# Tuning a minibinder against an HD domain-containing protein

The target was an HD domain-containing protein from Actinomycetes, and the sequence here may represent just one domain of it. The site spanned several helices and their connecting loops, with a mix of nonpolar and charged side chains.

Target sequence: MVGDDAAILEAAAVLHDVGYAPNVVRTGFHPLDGALYLRSIEAPERLVHLVAHHSCAVREAQLRGLADQLAEFVDEESPIRDALWMCDLTTTPDGEPTSFQSRVEEIKQRYGPDDLVTAFIDAAAPDLSAAIDRTTARLREQVQPM

Starting 68-residue minibinder: MEIKLAKEKLKLIMKGDWEKAKEKSLSNYGPNNPIFQWLIKFLEEPKEIREFLFSKKFKELKKKYFPF

In silico complex, binder last:
């Protein structure tokens, strides 16, 4: 049903960065720290898993040596998961629309070629692009011409 | 797919207007959706985390440390 999928997507969008909160931080890797926190307060399980894997977190976990811990959470690989990634990747920190390409260029400029963030983006970009492309295609199919 | 609603909600949160964000969710889902009920309880209980997520300081830290 559309209602539960919409509610879980919005909850995940609200909470995906909760792992940055000072009282939540554990490993310094916010997808994992957020998921661990949300699980500890008995958040809905689907929400916990979506936060853990948001924006291709598995690639960053591999680079940080946290892949085994992240693997305790499930990447559902669903339309809602793809939509969460797109929502995150096409919104600036100020909440304004942007493109994925513009976000990648800005990130690489800010961090430089030797930073872990740049390595993560390079490793994840094909998967991030694919999730956005699938979501875009799904949205086109939902729109009915007059 | 509710990506437009999620982006609209994220926009309100990043601007620090969580009361308006809550009103949007009530309008979209009603008071009886269990995910929404949990989310509202969460946002009304742990003041430190809620205040951090909606703060100007978090927006500045997010710009500095991670672009997503």
């Amino acid at each position: 049903m559309v209602g539960d999928d919409a509610a879980i997507l919005e909850a995940a969008a609200v909470l995906h960065d909760v792992g940055y909160a000072p009282n939540v931080v554990r490993t310094g890797f916010h997808p994992l720290d957020g998921a661990l926190y949300l699980r500890s307060i008995e958040a809905p399980e689907r929400l916990v898993h979506l936060v853990a894997h948001h924006s291709c977190a598995v690639r960053e976990a591999q680079l940080r040596g946290l892949a085994d811990q992240l693997a305790e959470f499930v990447d559902e690989e669903s339309p809602i998961r793809d939509a969460l990634w797109m929502c995150d990747l096409t919104t600036t920190p100020d909440g304004e629309p942007t493109s994925f390409q513009s976000r990648v260029e800005e990130i690489k400029q800010r961090y430089g070629p030797d930073d872990l963030v740049t390595a993560f983006i390079d490793a994840a970009a094909p998967d991030l692009s694919a999730a956005i492309d699938r979501t875009t295609a799904r949205l086109r199919e939902q729109v009915q011409p007059m | 797919m509710e990506i437009k609603l999620a982006k609209e909600k994220l926009k309100l949160i990043m601007k620090g207007d969580w009361e308006k964000a809550k009103e949007k969710s009530l309008s979209n889902y009603g008071p009886n959706n269990p995910i929404f009920q949990w989310l509202i309880k969460f946002l009304e209980e742990p003041k430190e985390i809620r205040e951090f997520l909606f703060s100007k300081k978090f927006k500045e830290l997010k710009k500095k440390y991670f672009p997503f």

All structures and binding effects described here were computed, and none was measured. Each variant was built on the running best, initially the starting design, and mutation names always refer to the binder.

## 1. p.Leu39Phe

The p.Leu39Phe variant was predicted to bind about as well as the running best. Leu39, in the binder's third helix, rested against target Ala11, Val14 and Leu15, and phenylalanine met the same residues. This nonpolar patch apparently accepted a ring without rewarding it, so leucine stayed.

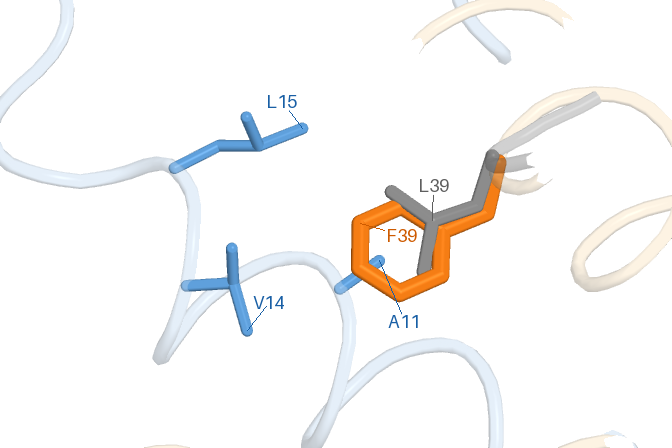
The p.Leu39Phe mutation, with the old side chain in gray, the new one in orange, and target Ala11, Val14 and Leu15 in blue. Here and below, any dashes link polar atoms that lie close in one sampled model; some don't hold up in repeat predictions, and the text doesn't count them.

## 2. p.Tyr29Phe

Checked in silico, p.Tyr29Phe looked like a wash. Tyr29, in the binder's second helix, lay against target Ala6, Ala7 and Glu10, hydrogen bonding to Glu10 and the Ala6 backbone. Phenylalanine lost those bonds but kept the packing, suggesting that the hydroxyl added little. Tyrosine was retained.

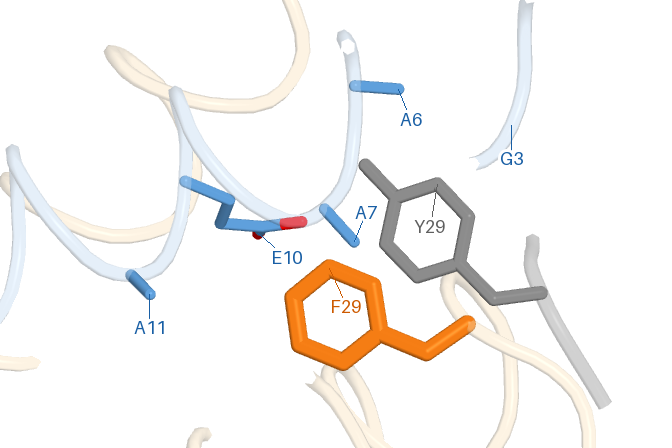
The p.Tyr29Phe mutation beside target Ala6, Ala7 and Glu10.

## 3. p.Met14Ala

When p.Met14Ala went into the binder, predicted affinity rose sharply. Methionine had reached from the first helix to target loop residues Pro93 and Gly95, whereas alanine sat against Asp94 between them. Binder Lys59 gained a salt bridge to target Asp94, and binder Lys7 settled against target Thr90. The bridge to target Glu96 passed from binder Lys15 to Lys11.

A small side chain probably let the helix seat more comfortably against this loop. The variant became the running best.

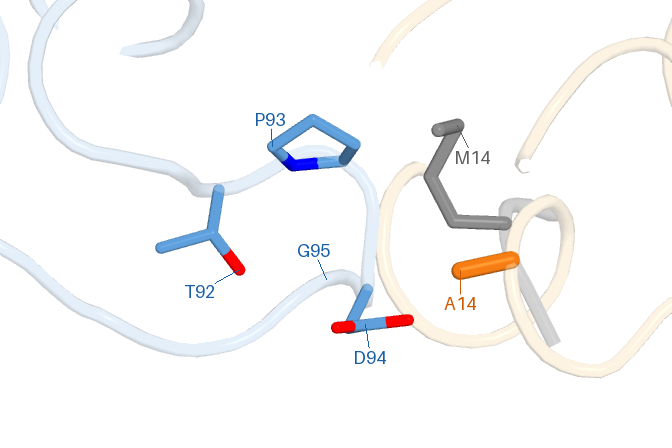
The p.Met14Ala mutation at the target loop from Thr92 to Gly95.

## 4. p.Met1Leu + p.Lys7Thr

The p.Met1Leu + p.Lys7Thr variant was expected to bind less tightly than the running best. At the binder's N terminus, either residue only grazed target Leu139 and Gln142. In the first helix, however, binder Lys7 had lain along target Cys87 and Thr90 and hydrogen bonded to Thr90, including its backbone. The shorter threonine lost those bonds and scarcely reached target Cys87 and Thr91.

Losing lysine's reach seemed the likelier cause, although neither mutation was tested alone. Both were dropped.

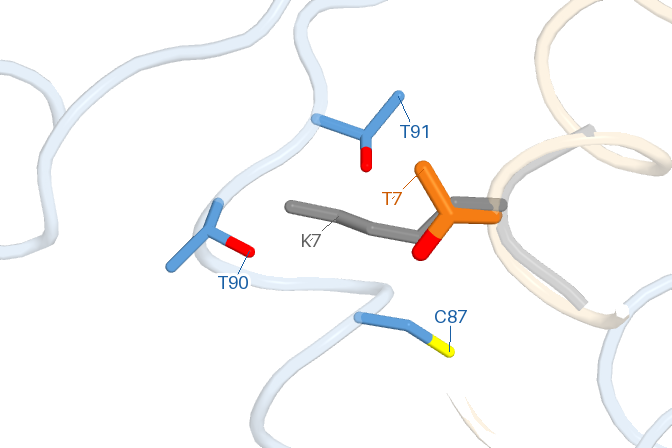
The p.Lys7Thr mutation near target Cys87, Thr90 and Thr91.

## 5. p.Tyr65Phe

In silico, p.Tyr65Phe came out about even. This position in the binder's fifth helix hydrogen bonded to target Tyr111 through its backbone, and phenylalanine did the same. That bond had no need of the binder's hydroxyl, which may explain the tie. The running best was unchanged.

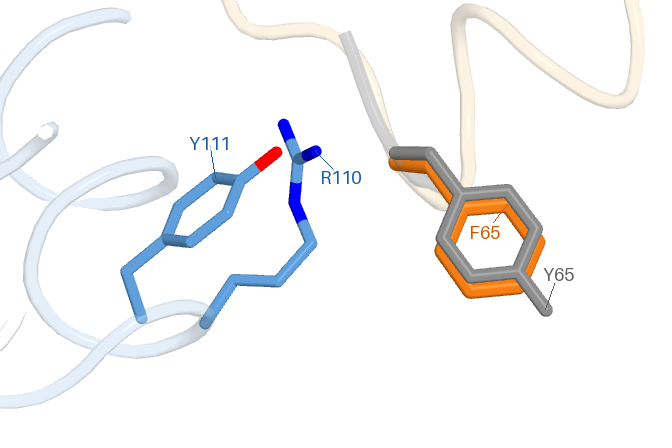
The p.Tyr65Phe mutation with target Arg110 and Tyr111.

## 6. p.Lys64Trp

With p.Lys64Trp in the binder, computed affinity held. Lysine, also in the fifth helix, only brushed target Arg110 and Tyr111, and tryptophan brushed Arg110 alone. A large ring usually needs somewhere to bury itself to help, and it apparently found no such place here. Lysine stayed.

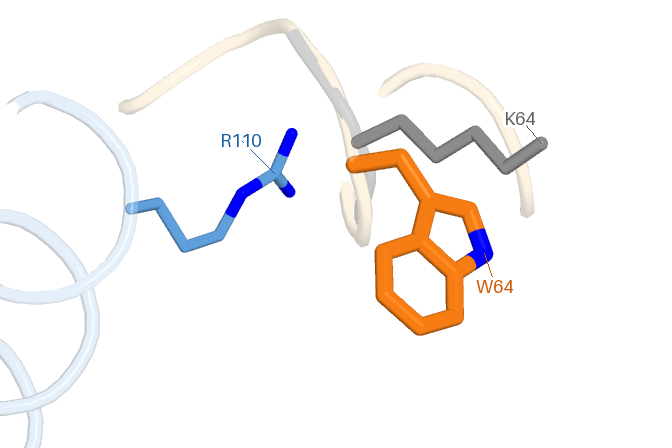
The p.Lys64Trp mutation next to target Arg110.

## 7. p.Phe36Ile

The p.Phe36Ile variant was predicted to bind far more tightly than the running best. Phe36, in the binder's third helix, had no consistent contact with the target, while isoleucine nestled against target Ala7. Elsewhere, binder Leu53 lost contact with target Val18.

The compact, branched side chain may have fitted this helix surface better than a ring, though the contact changes were modest for so large a gain. The mutation was carried forward alongside p.Met14Ala.

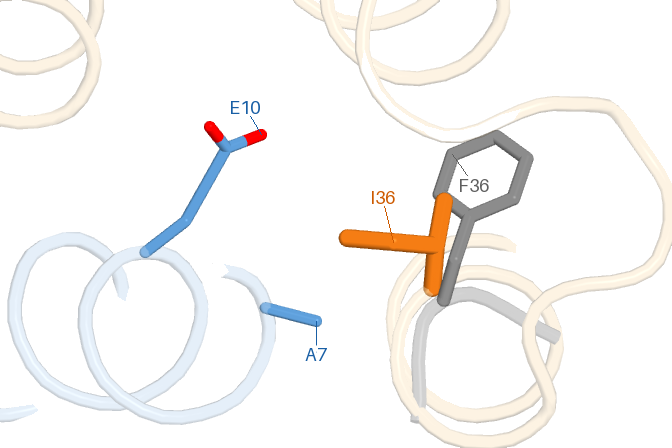
The p.Phe36Ile mutation near target Ala7 and Glu10.

## 8. p.Ala14Leu

Checked computationally, p.Ala14Leu looked like a major downgrade. Alanine had touched target Asp94, and leucine extended to Pro93 and Gly95 as well. Meanwhile, binder Leu10 lost its packing with target Ala13 and Cys87, and binder Lys59 came away from target Pro93.

Both leucine and methionine fared much worse than alanine here, suggesting that bulk against this loop disturbed the surrounding fit even as it touched more of the loop. Alanine stayed.

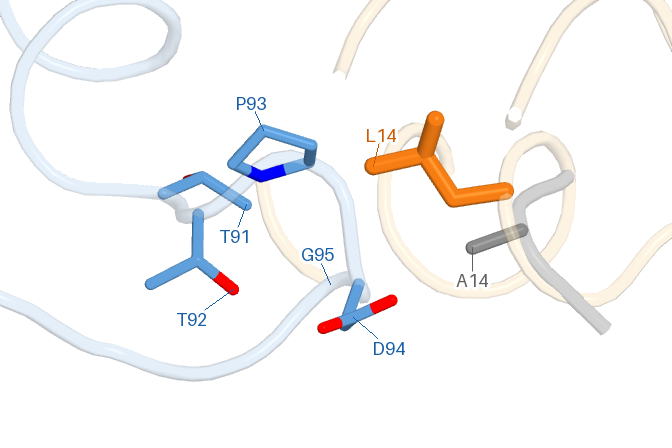
The p.Ala14Leu mutation beside target Pro93, Asp94 and Gly95.

## 9. p.Phe68Ile

When p.Phe68Ile was introduced, modelled affinity stayed level. The binder's C-terminal phenylalanine had contacted target Ser55, Leu89, Ile107, Phe120 and Ile121. Isoleucine kept only Phe120 from that group, along with a backbone hydrogen bond to target His30. The contacts did not explain why losing so much packing cost so little. Phenylalanine was retained.

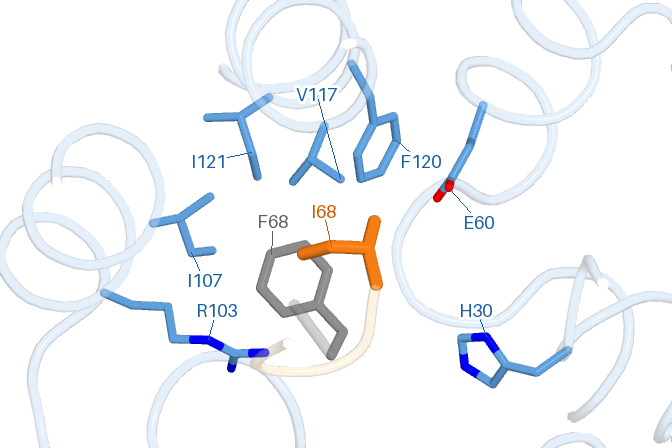
The p.Phe68Ile mutation among target His30, Ile107, Phe120 and Ile121.

## 10. p.Leu10Gln

The p.Leu10Gln variant was expected to bind more weakly than the running best. Leu10, in the binder's first helix, fitted against target Ala13, Cys87 and Thr91. Glutamine traded that packing for a hydrogen bond to the target's Ala13 backbone. An amide must shed water to enter an interface, and the new bond probably failed to repay both that cost and the lost packing. Leucine stayed.

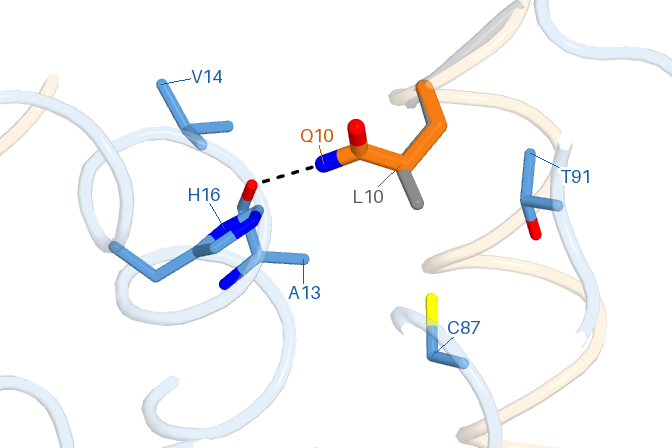
The p.Leu10Gln mutation with target Ala13, Cys87 and Thr91.

## 11. p.Leu10Gln + p.Phe58Tyr

In silico, p.Leu10Gln + p.Phe58Tyr looked like a downgrade. Glutamine again gave up leucine's packing, this time bonding to target Thr91. In the fifth helix, binder Phe58 had leaned on target Asp17 and Tyr20; tyrosine added a hydrogen bond to Asp17 but lost Tyr20.

Since p.Leu10Gln was unfavorable alone, the fair reading was that p.Phe58Tyr failed to rescue it, with its own effect unresolved. Neither was kept.

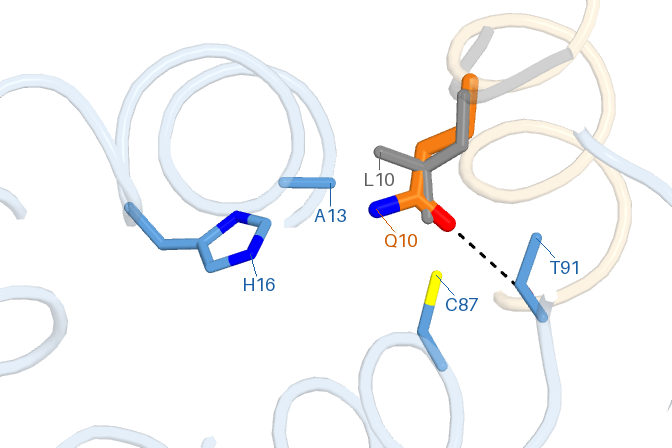
The p.Leu10Gln mutation of this pair, near target Ala13, His16, Cys87 and Thr91.

## 12. p.Glu2Lys

With p.Glu2Lys in place, predicted affinity was essentially unchanged. Both side chains touched target Ala6 from the binder's N-terminal loop, and neither formed a salt bridge, so charge seemed to matter little here. New contacts elsewhere, including a bridge from binder Lys62 to target Asp17, brought no net benefit. Glutamate stayed.

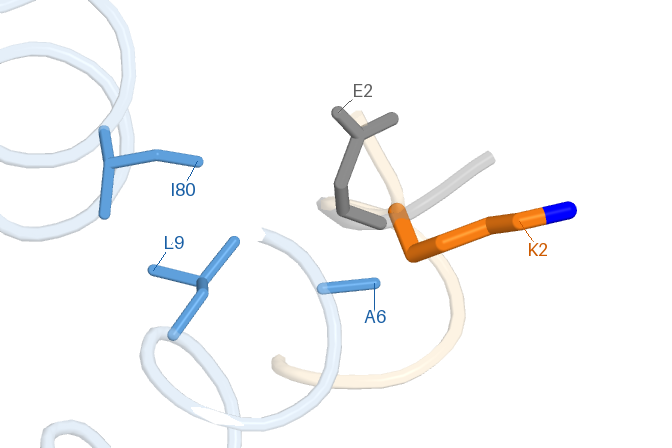
The p.Glu2Lys mutation near target Ala6, Leu9 and Ile80.

## 13. p.Ile36Tyr + p.Pro67Ile

The p.Ile36Tyr + p.Pro67Ile variant was predicted to bind less tightly than the running best. Tyrosine lost isoleucine's contact with target Ala7 and, like the earlier phenylalanine, found no lasting partner. In the binder's tail, replacing Pro67 exchanged packing with target Ile107 and Val117 for Tyr20, while preserving a backbone hydrogen bond to target Arg103. Binder Glu2 also ended up near the like-charged target Asp5.

The result was consistent with rings fitting poorly at binder position 36, but either mutation could have contributed. Both were discarded.

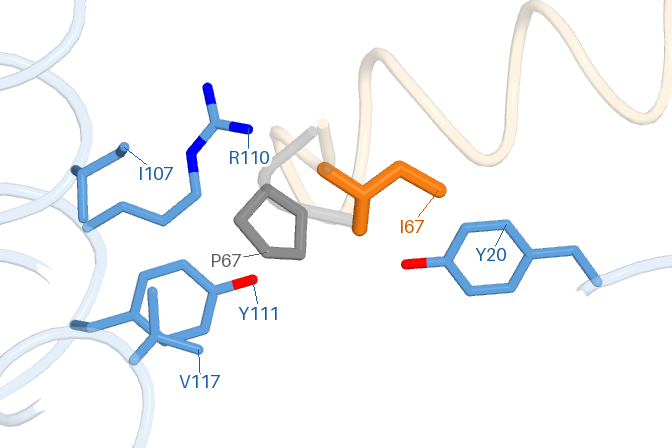
The p.Pro67Ile mutation among target Tyr20, Ile107 and Val117.

## 14. p.Tyr29Phe

Computed again, now with binder Ala14 and Ile36 present, p.Tyr29Phe looked like a wash. The ring still covered target Ala6, Ala7 and Glu10, while the hydrogen bond to the Ala6 backbone disappeared. The hydroxyl thus seemed dispensable in both backgrounds, and the running best stood.

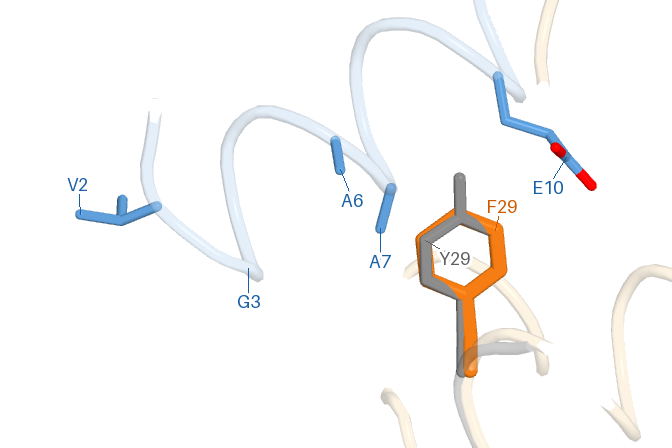
The p.Tyr29Phe mutation with target Gly3, Ala6, Ala7 and Glu10.

## 15. p.Pro46Asn

When p.Pro46Asn went into the binder, predicted affinity rose. The proline, in the loop before the fourth helix, had no stable target contact, and asparagine only skimmed target Tyr37. However, nearby binder Ile49 gained packing with target Val24 and Tyr37, and binder Ile36 reached target Glu10.

Proline restricts the backbone, so replacing it may have let the flanking helices settle onto the target. This variant became the running best.

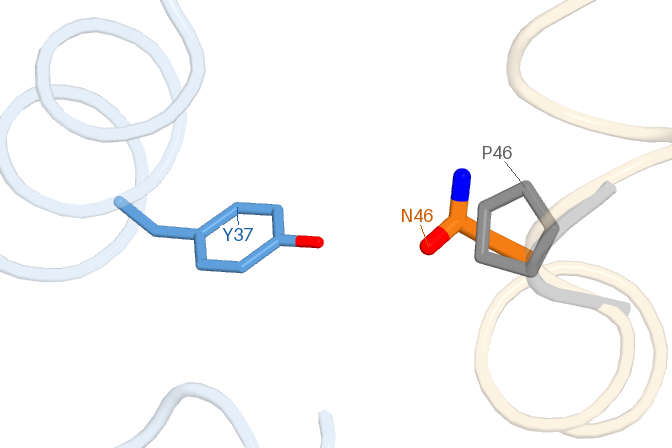
The p.Pro46Asn mutation beside target Tyr37.

## 16. p.Glu2Ile + p.Lys9Leu

The p.Glu2Ile + p.Lys9Leu variant was expected to bind about as well as the running best. Isoleucine kept the contact with target Ala6 and added target Leu9. In the first helix, binder Lys9 had lain across target Glu10 and Val14 and formed a salt bridge with Glu10; leucine retained only the Glu10 packing. Gains and losses may have cancelled, or both may have been small. Neither mutation was adopted from this variant.

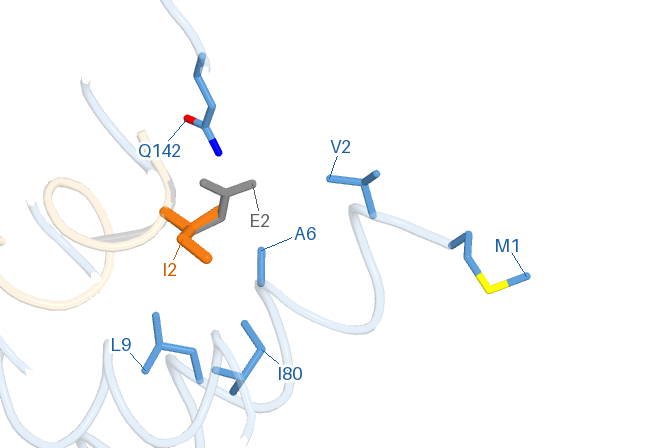
The p.Glu2Ile mutation near target Ala6, Leu9 and Ile80.

## 17. p.Lys9Leu + p.Ser25Leu

Checked in silico, p.Lys9Leu + p.Ser25Leu looked like an upgrade. Binder Leu9 gave up lysine's salt bridge to target Glu10 but maintained packing with Glu10 and Val14. In the second helix, binder Leu25 replaced serine's hydrogen bond to that same glutamate with packing.

Exposed polar bonds compete with water, so nonpolar contact along the glutamate's carbon chain may have been worth more. The earlier tie involving p.Lys9Leu hinted at a role for p.Ser25Leu, but neither was isolated, and both were carried forward.

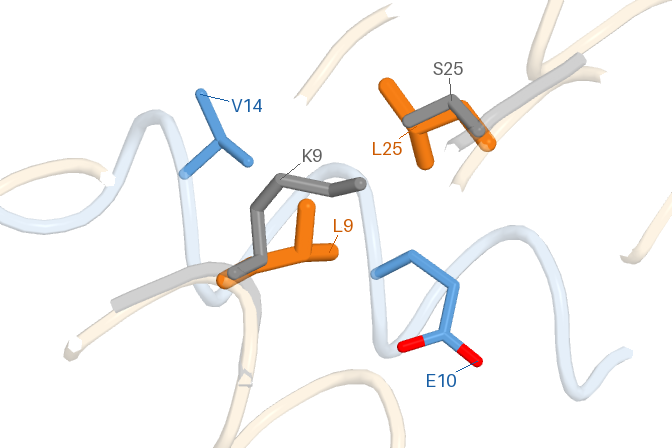
The p.Lys9Leu + p.Ser25Leu mutations around target Glu10 and Val14.

## What this target wants from a binder

The overall best design carried p.Lys9Leu + p.Met14Ala + p.Ser25Leu + p.Phe36Ile + p.Pro46Asn. It was predicted to bind far better than the start, and its interface was modelled with confidence.

Final sequence: MEIKLAKELLKLIAKGDWEKAKEKLLSNYGPNNPIIQWLIKFLEENKEIREFLFSKKFKELKKKYFPF

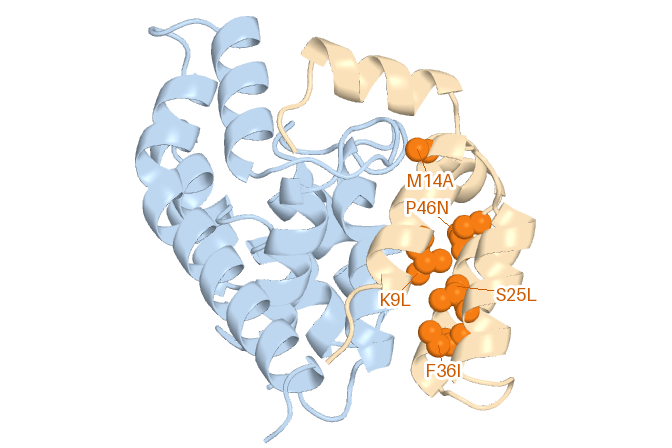
The whole final complex, with the target in pale blue, the binder in pale orange, and side chains that differ from the start as orange spheres.

The predictions most strongly favored a good fit at two binder positions: a small alanine at 14, against target Asp94, and a branched isoleucine at 36, against target Ala7. They also favored asparagine over proline at binder position 46, and paired leucines at 9 and 25 around target Glu10. Near target Cys87, they supported keeping the binder's nonpolar Leu10 and, less certainly, its long, hydrogen-bonding Lys7. Binder Ile35, Trp38, Phe42, Ile49 and Phe52 supplied further nonpolar packing in the model but were never varied.

The predictions argued against bulk at binder position 14, aromatic rings at 36 and glutamine at 10. The substitutions tried at binder positions 2, 29, 39, 64, 65 and 68 made little difference. On the whole, they favored side chains sized to the available space over added bulk or an extra hydrogen bond.